The target is small nuclear ribonucleoprotein Sm D2 from Fagaceae.

Target sequence: MEEDVVKNEEEEFNTGPLSVLMMSVKNNTQVLINCRNNKKLLGRVRAFDRHCNMVLENVREMWTEVPKTGKGKKKAHPVNKDRFISKMFLRGDSVIIVLRNPK

Starting binder, a nanobody numbered sequentially along its chain: QVQLVESGGGLVQPGGSLRLSCAASGFTFSSAVMAWFRQAPGKEREGVSWLFVGSGGTTYVDSVKDRFTISRHNANNTVYLQMNMLKPEDTAIYYCAALVPKSPSDPREATDYWGQGTQVTVSS

Computed backbone of the complex, before any changes:
């Protein structure tokens, strides 16, 4: 039989992280993105491609740091850090997983 | 130093076609996200289409999908928007935009640059 236009971008966008990105664009909803540099991004997707390259807006970038201790002190407790980025480009090769923010 | 110069706007009847051009300079084209935005009278500026220059990936808002095509000519750093099956509701000022990483070594933050806009009027 024939296999014209059976597989297209819409099929690709109905599965996995691409579907979450598509819903963020359509509904202006937040997503949570775990990145390879141990940072999490909470933001809204304005555009993306099939390689998960994306334009994000109103992003809260979050991570944890262990402060360097002075002489003689070996223990330090992690501290949570964040910053806000109004607009950013995120390379798809930096993305581990994309989750829909439950709220 | 960054320059985006739009051209190709004009008056067209419903069902017609126009091709917008945006000549880009002053940044590394392959590292940018290029985009078209539009603003109709009395409305907020809205995104229309995006081109991830490095990957070649494209994205469109639903209202223009299958009618508009974003493309590029890498040799002269030009982005195009082919607009087919134009409707009166497509009437707007169309802006070329570039999202350019602030630094090659830390591309997570970016700066947007905007062209002057070109008027598209679809009248019946």
């Amino acid at each position: 039989m024939e296999e014209d236009v059976v597989k297209n971008e819409e099929e690709e966008f109905n599965t996995g992280p691409l579907s979450v990105l598509m819903m963020s664009v359509k509904n202006n909803t937040q997503v949570l993105i775990n990145c390879r540099n141990n940072k999490k991004l909470l933001g809204r997707v304005r555009a993306f491609d099939r390689h998960c390259n994306m334009v994000l807006e109103n992003v809260r970038e979050m991570w944890t740091e262990v402060p360097k201790t002075g002489k003689g002190k070996k223990k330090a407790h992690p501290v949570n850090k964040d910053r806000f980025i109004s607009k950013m480009f995120l390379r798809g090769d930096s993305v581990i997983i994309v989750l829909r923010n439950p709220k | 130093q960054v320059q985006l110069v739009e051209s190709g706007g004009g008056l067209v009847q419903p069902g017609g076609s126009l091709r917008l051009s945006c000549a880009a300079s002053g940044f590394t084209f392959s590292s940018a996200v290029m985009a078209w935005f539009r603003q109709a009278p009395g409305k907020e500026r809205e995104g229309v289409s995006w081109l991830f220059v490095g990957s070649g990936g494209t994205t469109y808002v639903d209202s223009v999908k299958d009618r508009f095509t974003i493309s590029r000519h890498n040799a002269n750093n030009t982005v195009y928007l082919q607009m087919n099956m134009l409707k009166p509701e497509d009437t707007a000022i169309y802006y070329c935009a570039a999202l350019v990483p602030k630094s090659p070594s830390d591309p997570r933050e970016a700066t947007d640059y905007w062209g002057q806009g070109t008027q598209v009027t679809v009248s019946s």

Every structure and every effect on binding described here is computed, not measured.

## Mutant 1

Q: What does R108Y, in the binder's CDR3, do to the starting design?

A: It is predicted to improve binding. Arg108 forms a salt bridge with target Glu61 and touches Met88, but also sits near the like charge of Lys39. In a shifted pose, Tyr108 rests against target Met88 and Leu90, and its backbone hydrogen-bonds to that of Phe89. A neutral ring probably suits this hydrophobic strand and relieves the repulsion. Binder Lys65 also reaches target Glu10, while binder Leu99 leaves target Lys87. This mutant becomes the current lead.

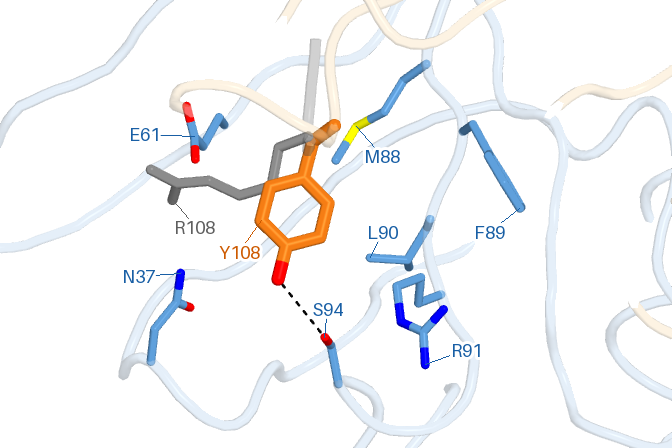
R108Y near target Glu61, Met88, Phe89 and Leu90, with the old side chain gray, the new one orange and target residues blue. These views use one predicted model apiece and draw its polar contacts as dashes; a bond that most other predictions lack is treated as absent in the text.

## Mutant 2

Q: How does the current lead respond to P107S + D112W, both in CDR3?

A: Predicted binding is about the same. Pro107 only grazes target Phe89, whereas Ser107 hydrogen-bonds to target Ser94. Trp112 lies against target Lys87, giving up the salt bridge that Asp112 makes with it. The gains and losses may simply balance, and neither substitution is kept.

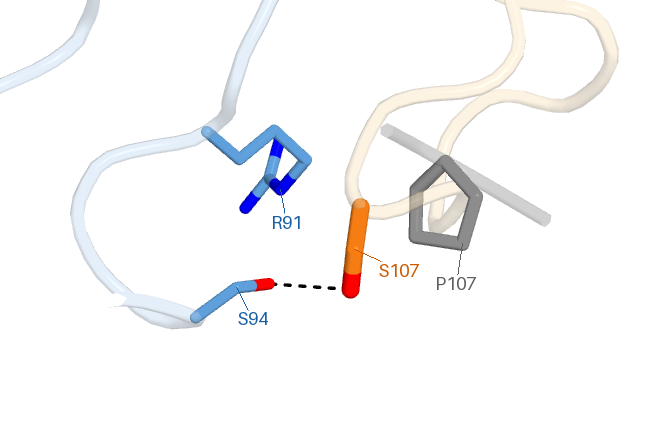
P107S near target Arg91 and Ser94, with the old binder laid onto the new pose.

## Mutant 3

Q: What happens with G57H in CDR2 and L99A in CDR3?

A: The mutant is expected to be a much weaker binder. In the current lead, Gly57 brushes target Asp49 and Leu99 covers target Val55. The mutant cannot be placed reliably on the target, so its contacts are unknown. Histidine could crowd CDR2, or alanine could leave Val55 uncovered; this pair cannot tell us which.

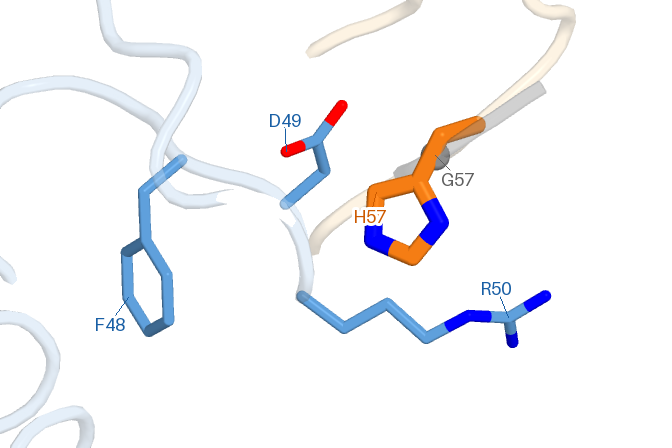
G57H beside target Phe48, Asp49 and Arg50.

## Mutant 4

Q: What is the effect of F52V + G56N in CDR2?

A: Predicted binding is far weaker, with no dependable pose. Binder Phe52 nestles among target Ala47, Phe48, Asp49, Asn53, Met54, Val55 and Phe89, while Gly56 has no consistent contact. Valine is probably too short to fill the ring's place, though Asn56 could also disturb the loop.

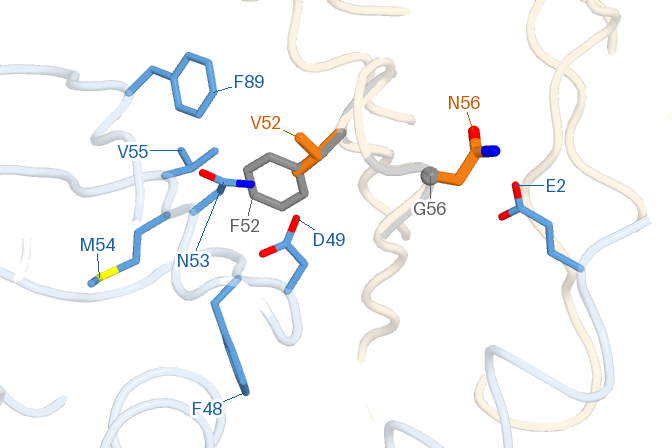
F52V + G56N, laid onto the earlier pose, near target Phe48, Asp49, Val55 and Phe89.

## Mutant 5

Q: How does F52Y + Y108G, spanning CDR2 and CDR3, fare?

A: It is a much poorer predicted binder, and its position on the target is uncertain. Tyrosine adds a hydroxyl in the close surroundings of binder Phe52, while glycine removes the ring that lies on target Met88 and Leu90. Either could be responsible.

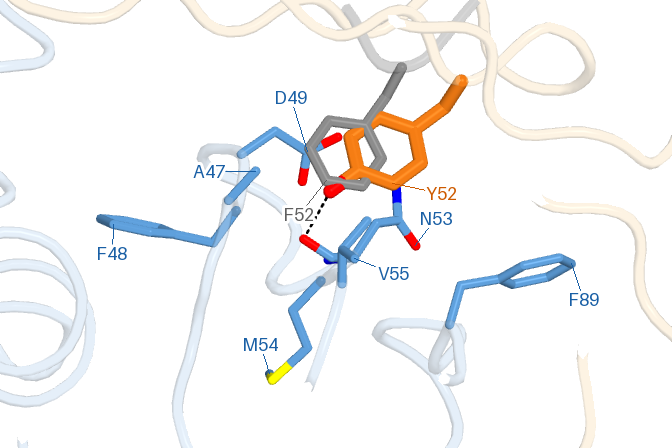
F52Y among target Ala47, Phe48, Asp49, Met54, Val55 and Phe89.

## Mutant 6

Q: What follows from T58I in CDR2 together with L99P in CDR3?

A: The pair is predicted to impair binding severely, leaving no trustworthy pose. Binder Thr58 touches Val6 near the target's N-terminus, and Leu99 touches target Val55. Proline shortens the side chain and constrains the backbone near the start of CDR3, a plausible cause, but its effect is not separated from that of Ile58.

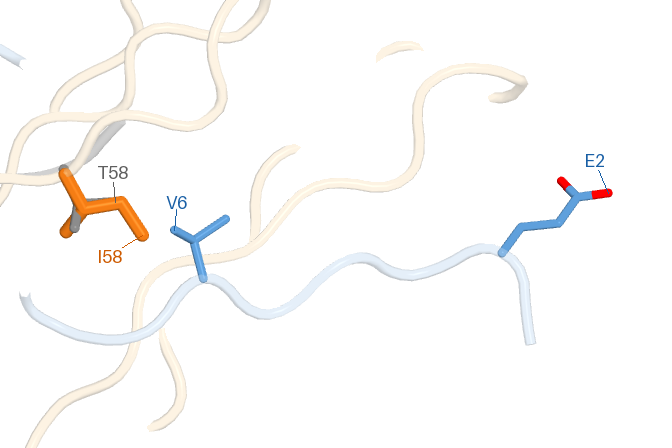
T58I near target Glu2 and Val6.

## Mutant 7

Q: What does L99A do by itself?

A: Predicted binding is far weaker, and no pose can be assigned with confidence. Alanine lacks leucine's reach toward target Val55, so in this background it probably leaves a hydrophobic gap. That would be enough to account for mutant 3, leaving the effect of G57H unknown.

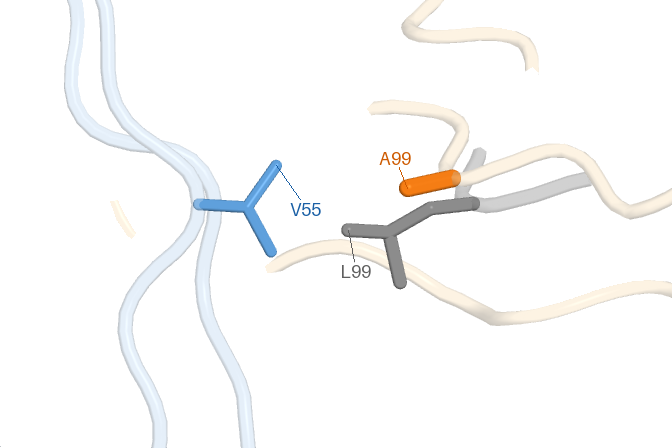
L99A beside target Val55.

## Mutant 8

Q: What about F52W alone?

A: This mutant is expected to be a much weaker binder and finds no reliable placement. Tryptophan stays aromatic but is bulkier than phenylalanine. The site between target Phe48, Val55 and Phe89 seems to need a particular shape, which the larger ring may not fit.

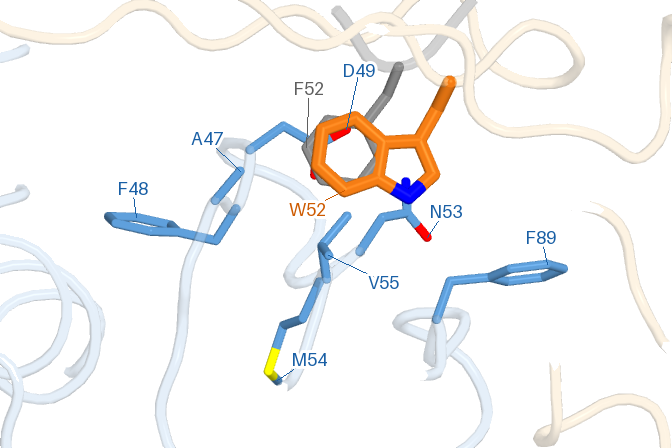
F52W among target Ala47, Phe48, Asp49, Met54, Val55 and Phe89.

## Mutant 9

Q: How does D112W behave on its own?

A: It leaves predicted binding essentially unchanged. Binder Asp112 pairs with the charge of target Lys87, whereas Trp112 leans against the same residue. Lysine has a long hydrocarbon stem as well as a charged tip, so the two interactions may be worth about the same here. The current lead stays as it is.

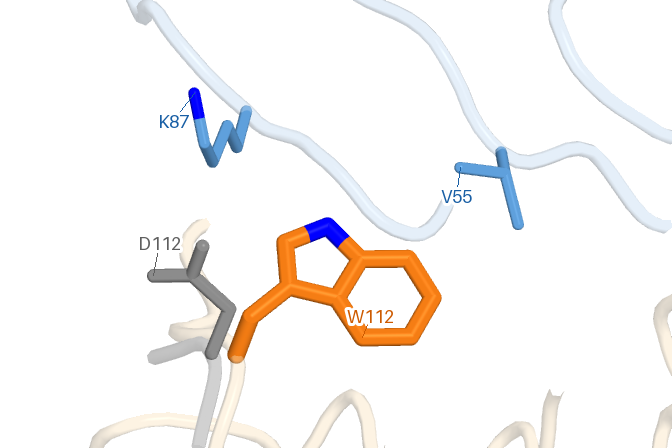
D112W near target Val55 and Lys87.

## Mutant 10

Q: What is the result of F52L?

A: It is predicted to impair binding greatly, and the pose becomes uncertain. Leucine is hydrophobic but lacks the flat face that Phe52 presents to the target surface around Phe48, Val55 and Phe89. Together with F52W, this suggests that neither hydrophobicity nor aromaticity is enough without the matching size and shape.

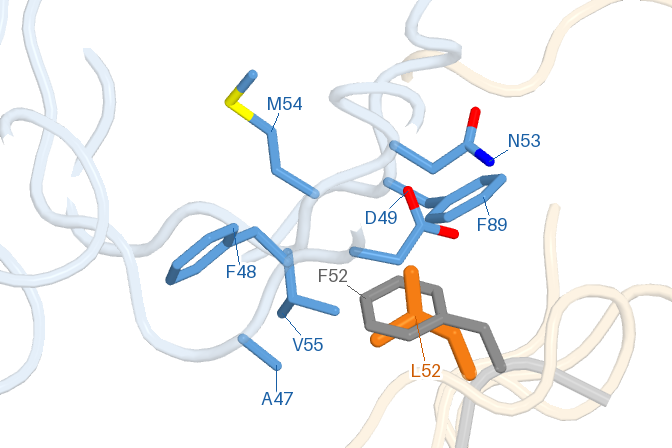
F52L among target Ala47, Phe48, Asp49, Met54, Val55 and Phe89.

## Mutant 11

Q: What does P107S + A110P do in CDR3?

A: The mutant is a better predicted binder. Ala110 only skims target Lys87, whereas Pro110 sits against target Met88. Position 107 trades a faint touch on target Phe89 for one on Met88. Moving the proline along the loop may favor a shape that fits this strand, although neither substitution is tested alone. Both join R108Y in the current lead.

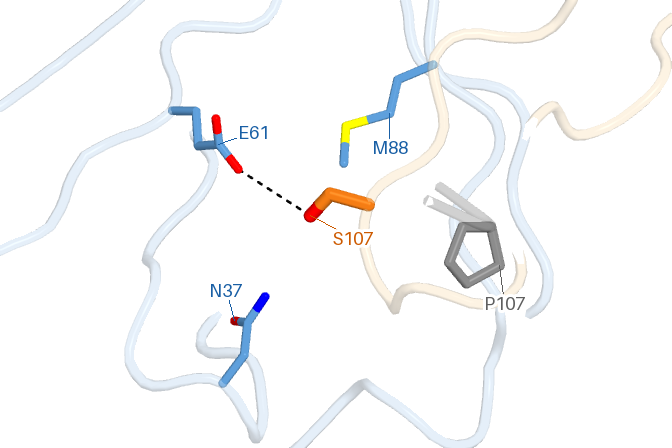
P107S near target Asn37, Glu61 and Met88, with the old binder laid onto the new pose.

## Mutant 12

Q: How does the current lead take L99A + D112W?

A: Predicted binding is much stronger. Trp112 replaces the salt bridge to target Lys87 with contact across Val55, Lys87 and Met88, while position 99 switches from target Val55 to Phe89. Binder Phe37, Trp50 and Pro101 gain contact with target Lys87, Val55 and Arg91, respectively. Binder Thr59 loses its hydrogen bond to target Phe48, Glu109 its salt bridge to Arg83, and Pro110 its contact with Met88.

On the previous lead, L99A alone is far poorer in the predictions and D112W is neutral. Alanine probably makes room for tryptophan, which takes over the covering of Val55, though Ser107 and Pro110 may also enable the fit. Both substitutions are carried forward.

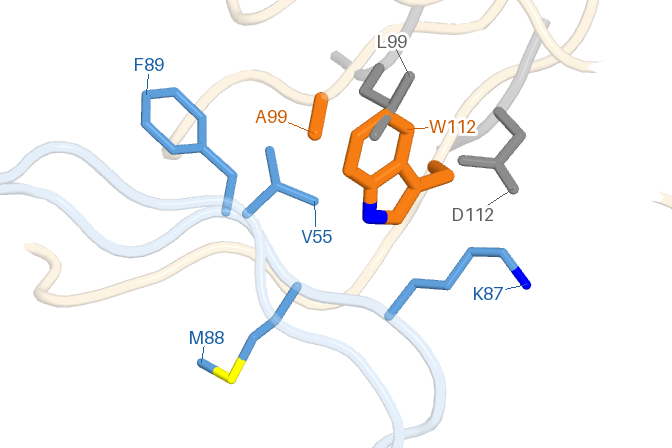
L99A + D112W near target Val55, Lys87, Met88 and Phe89.

## Mutant 13

Q: What comes of S55M in CDR2 with Y108F in CDR3?

A: The mutant is expected to be a far weaker binder, with no credible pose. In the current lead, Ser55 hydrogen-bonds to target Asp49, and Tyr108 hydrogen-bonds to target Glu61 while resting on Met88 and Leu90. Each substitution removes a hydroxyl facing an acidic residue, and either loss, or methionine's bulk, could explain the result.

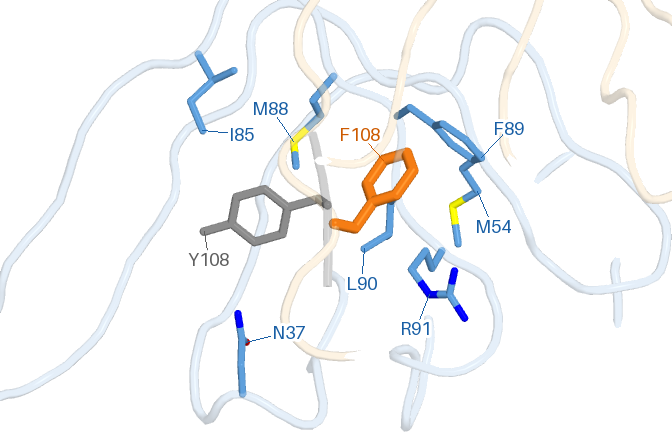
Y108F, laid onto the earlier pose, near target Asn37, Met88, Phe89 and Leu90.

## Mutant 14

Q: How do T58F in CDR2 and P101S in CDR3 affect the current lead?

A: Predicted binding hardly moves. Phe58 reaches target Val6 and Asn8, where Thr58 now has no steady partner. Pro101 touches target Phe89 and Arg91; Ser101 keeps only Arg91 but hydrogen-bonds to it. Binder Tyr108 gains a hydrogen bond to target Asn37, while binder Pro104 and Asp106 lose their backbone bonds to Arg91. These exchanges appear to cancel, and the pair is not kept.

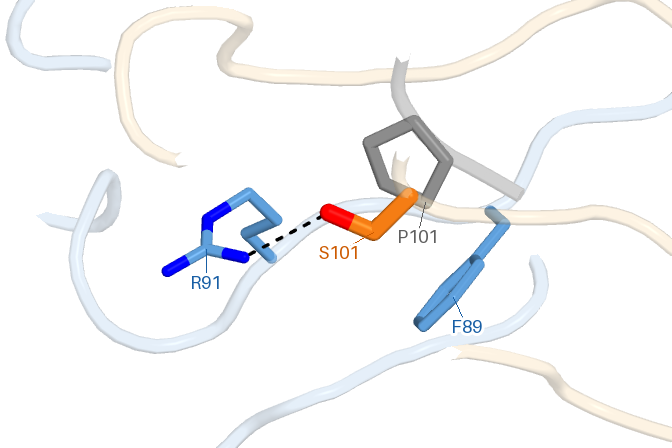
P101S beside target Phe89 and Arg91.

## Mutant 15

Q: What does W50I do in CDR2?

A: It is predicted to impair binding sharply, and the model cannot settle on a pose. Binder Trp50 spreads over target Arg46, Ala47 and Val55. Isoleucine is hydrophobic too, but probably too small to span these strand residues.

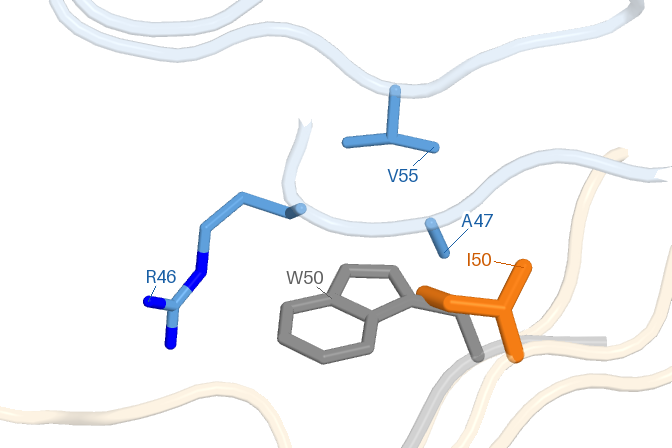
W50I near target Arg46, Ala47 and Val55.

## Mutant 16

Q: What happens with V33D in CDR1 plus S107G in CDR3?

A: The mutant is a far poorer predicted binder and adopts a different pose. Val33 sits against target Val55 and Phe89, whereas Asp33 merely grazes target Lys40. Ser107's backbone hydrogen-bonds to that of target Arg91, but Gly107 holds no steady contact. A charge likely suits the hydrophobic patch badly, and glycine may loosen CDR3; their shares are unresolved.

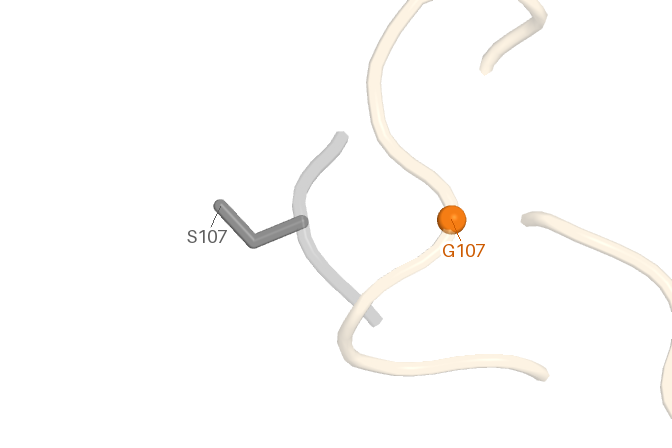
S107G, with the old binder laid onto the new pose and no target residue close enough to draw.

## Mutant 17

Q: What is the effect of S31P in CDR1?

A: Predicted binding is much weaker. Ser31 only brushes target Phe89 and Pro31 has no steady contact, so direct interactions explain little. Proline may reshape CDR1, since the pose shifts: binder Ala32 and Pro110 replace Ala99 and Pro101 against Phe89, binder Trp50 leaves target Arg46, and binder Glu109 regains its salt bridge to target Arg83.

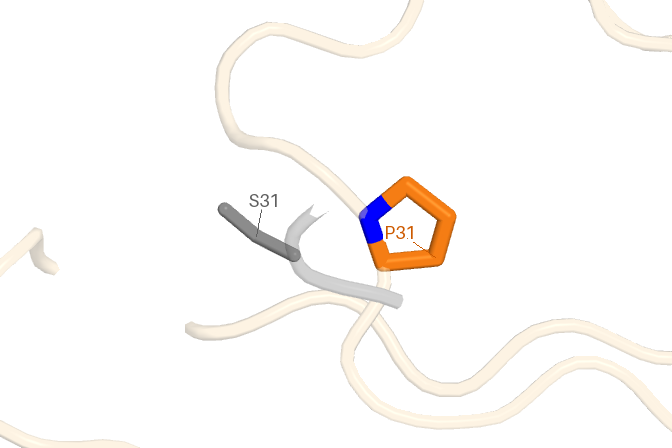
S31P, with the old binder laid onto the new pose and no target residue within drawing range.

## Mutant 18

Q: How does S107A + P110V fare in CDR3?

A: It is expected to be a much weaker binder. Ala107 lacks Ser107's backbone hydrogen bond to target Arg91 and only skims the residues there. Pro110 touches target Ile85, while Val110 lies on Met88 and Phe89. Binder Thr59 regains its bond to target Phe48, but binder Phe37, Trp50 and Ala99 lose target Lys87, Val55 and Phe89, respectively. The pair probably changes the loop's shape enough to unseat neighboring contacts.

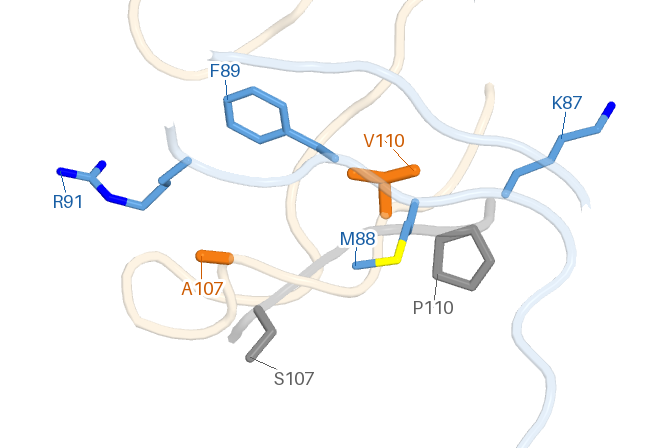
S107A + P110V near target Lys87, Met88, Phe89 and Arg91, with the old binder laid onto the new pose.

## Mutant 19

Q: What does W50E + T58L do in CDR2?

A: Predicted binding is far weaker, without a believable pose. Glutamate might seem a partner for target Arg46, but it removes Trp50's broad cover of target Ala47 and Val55. Thr58 has no regular contact. Given W50I, losing tryptophan is the likelier cause, though Leu58 is not tested alone.

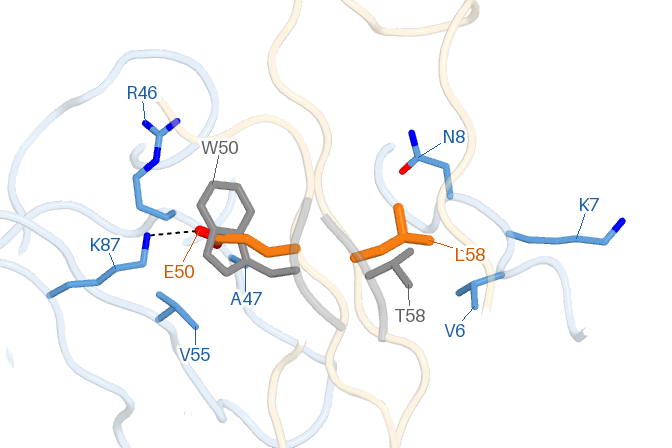
W50E + T58L near target Val6, Asn8, Arg46, Ala47 and Val55.

## What the target wants

The best design overall is mutant 12, carrying L99A + P107S + R108Y + A110P + D112W. It is a much better predicted binder than the start, and its interface is modelled with confidence.

Final sequence: QVQLVESGGGLVQPGGSLRLSCAASGFTFSSAVMAWFRQAPGKEREGVSWLFVGSGGTTYVDSVKDRFTISRHNANNTVYLQMNMLKPEDTAIYYCAAAVPKSPSDSYEPTWYWGQGTQVTVSS

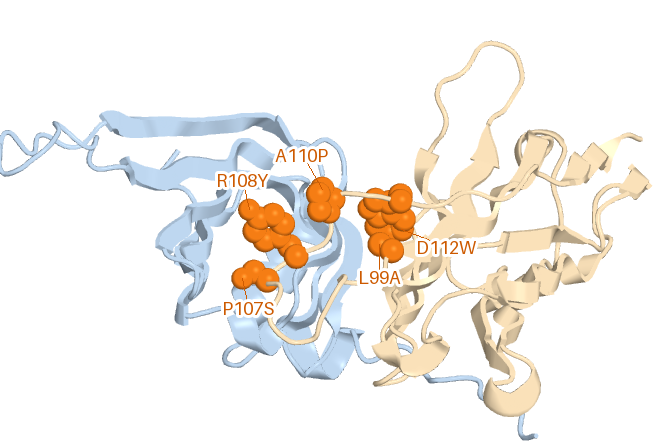
The final complex, with the target pale blue, the binder pale orange and side chains that differ from the start as orange spheres.

The predictions favor closely fitted hydrophobic cover of the target's strands around Ala47, Val55 and Phe89. On the binder, that means phenylalanine at 52, tryptophan at 50 and a nonpolar residue such as valine at 33. Positions 99 and 112 are best chosen together, with a small alanine accompanying a tryptophan that spans target Val55, Lys87 and Met88.

They also favor tyrosine at binder position 108, against target Met88 and Leu90 and hydrogen-bonded to Glu61, and a CDR3 with Ser107 and Pro110 whose backbone bonds to target Phe89 and Arg91. Binder Ser55 supplies a hydroxyl for target Asp49. Framework contacts with the target's N-terminal residues appear in the model, but their value is untested.

The predictions argue against replacing binder Phe52 or Trp50, shrinking position 99 without tryptophan at 112, and placing proline at 31. On evidence from a paired substitution only, they also disfavor a charge at 33, facing target Val55 and Phe89.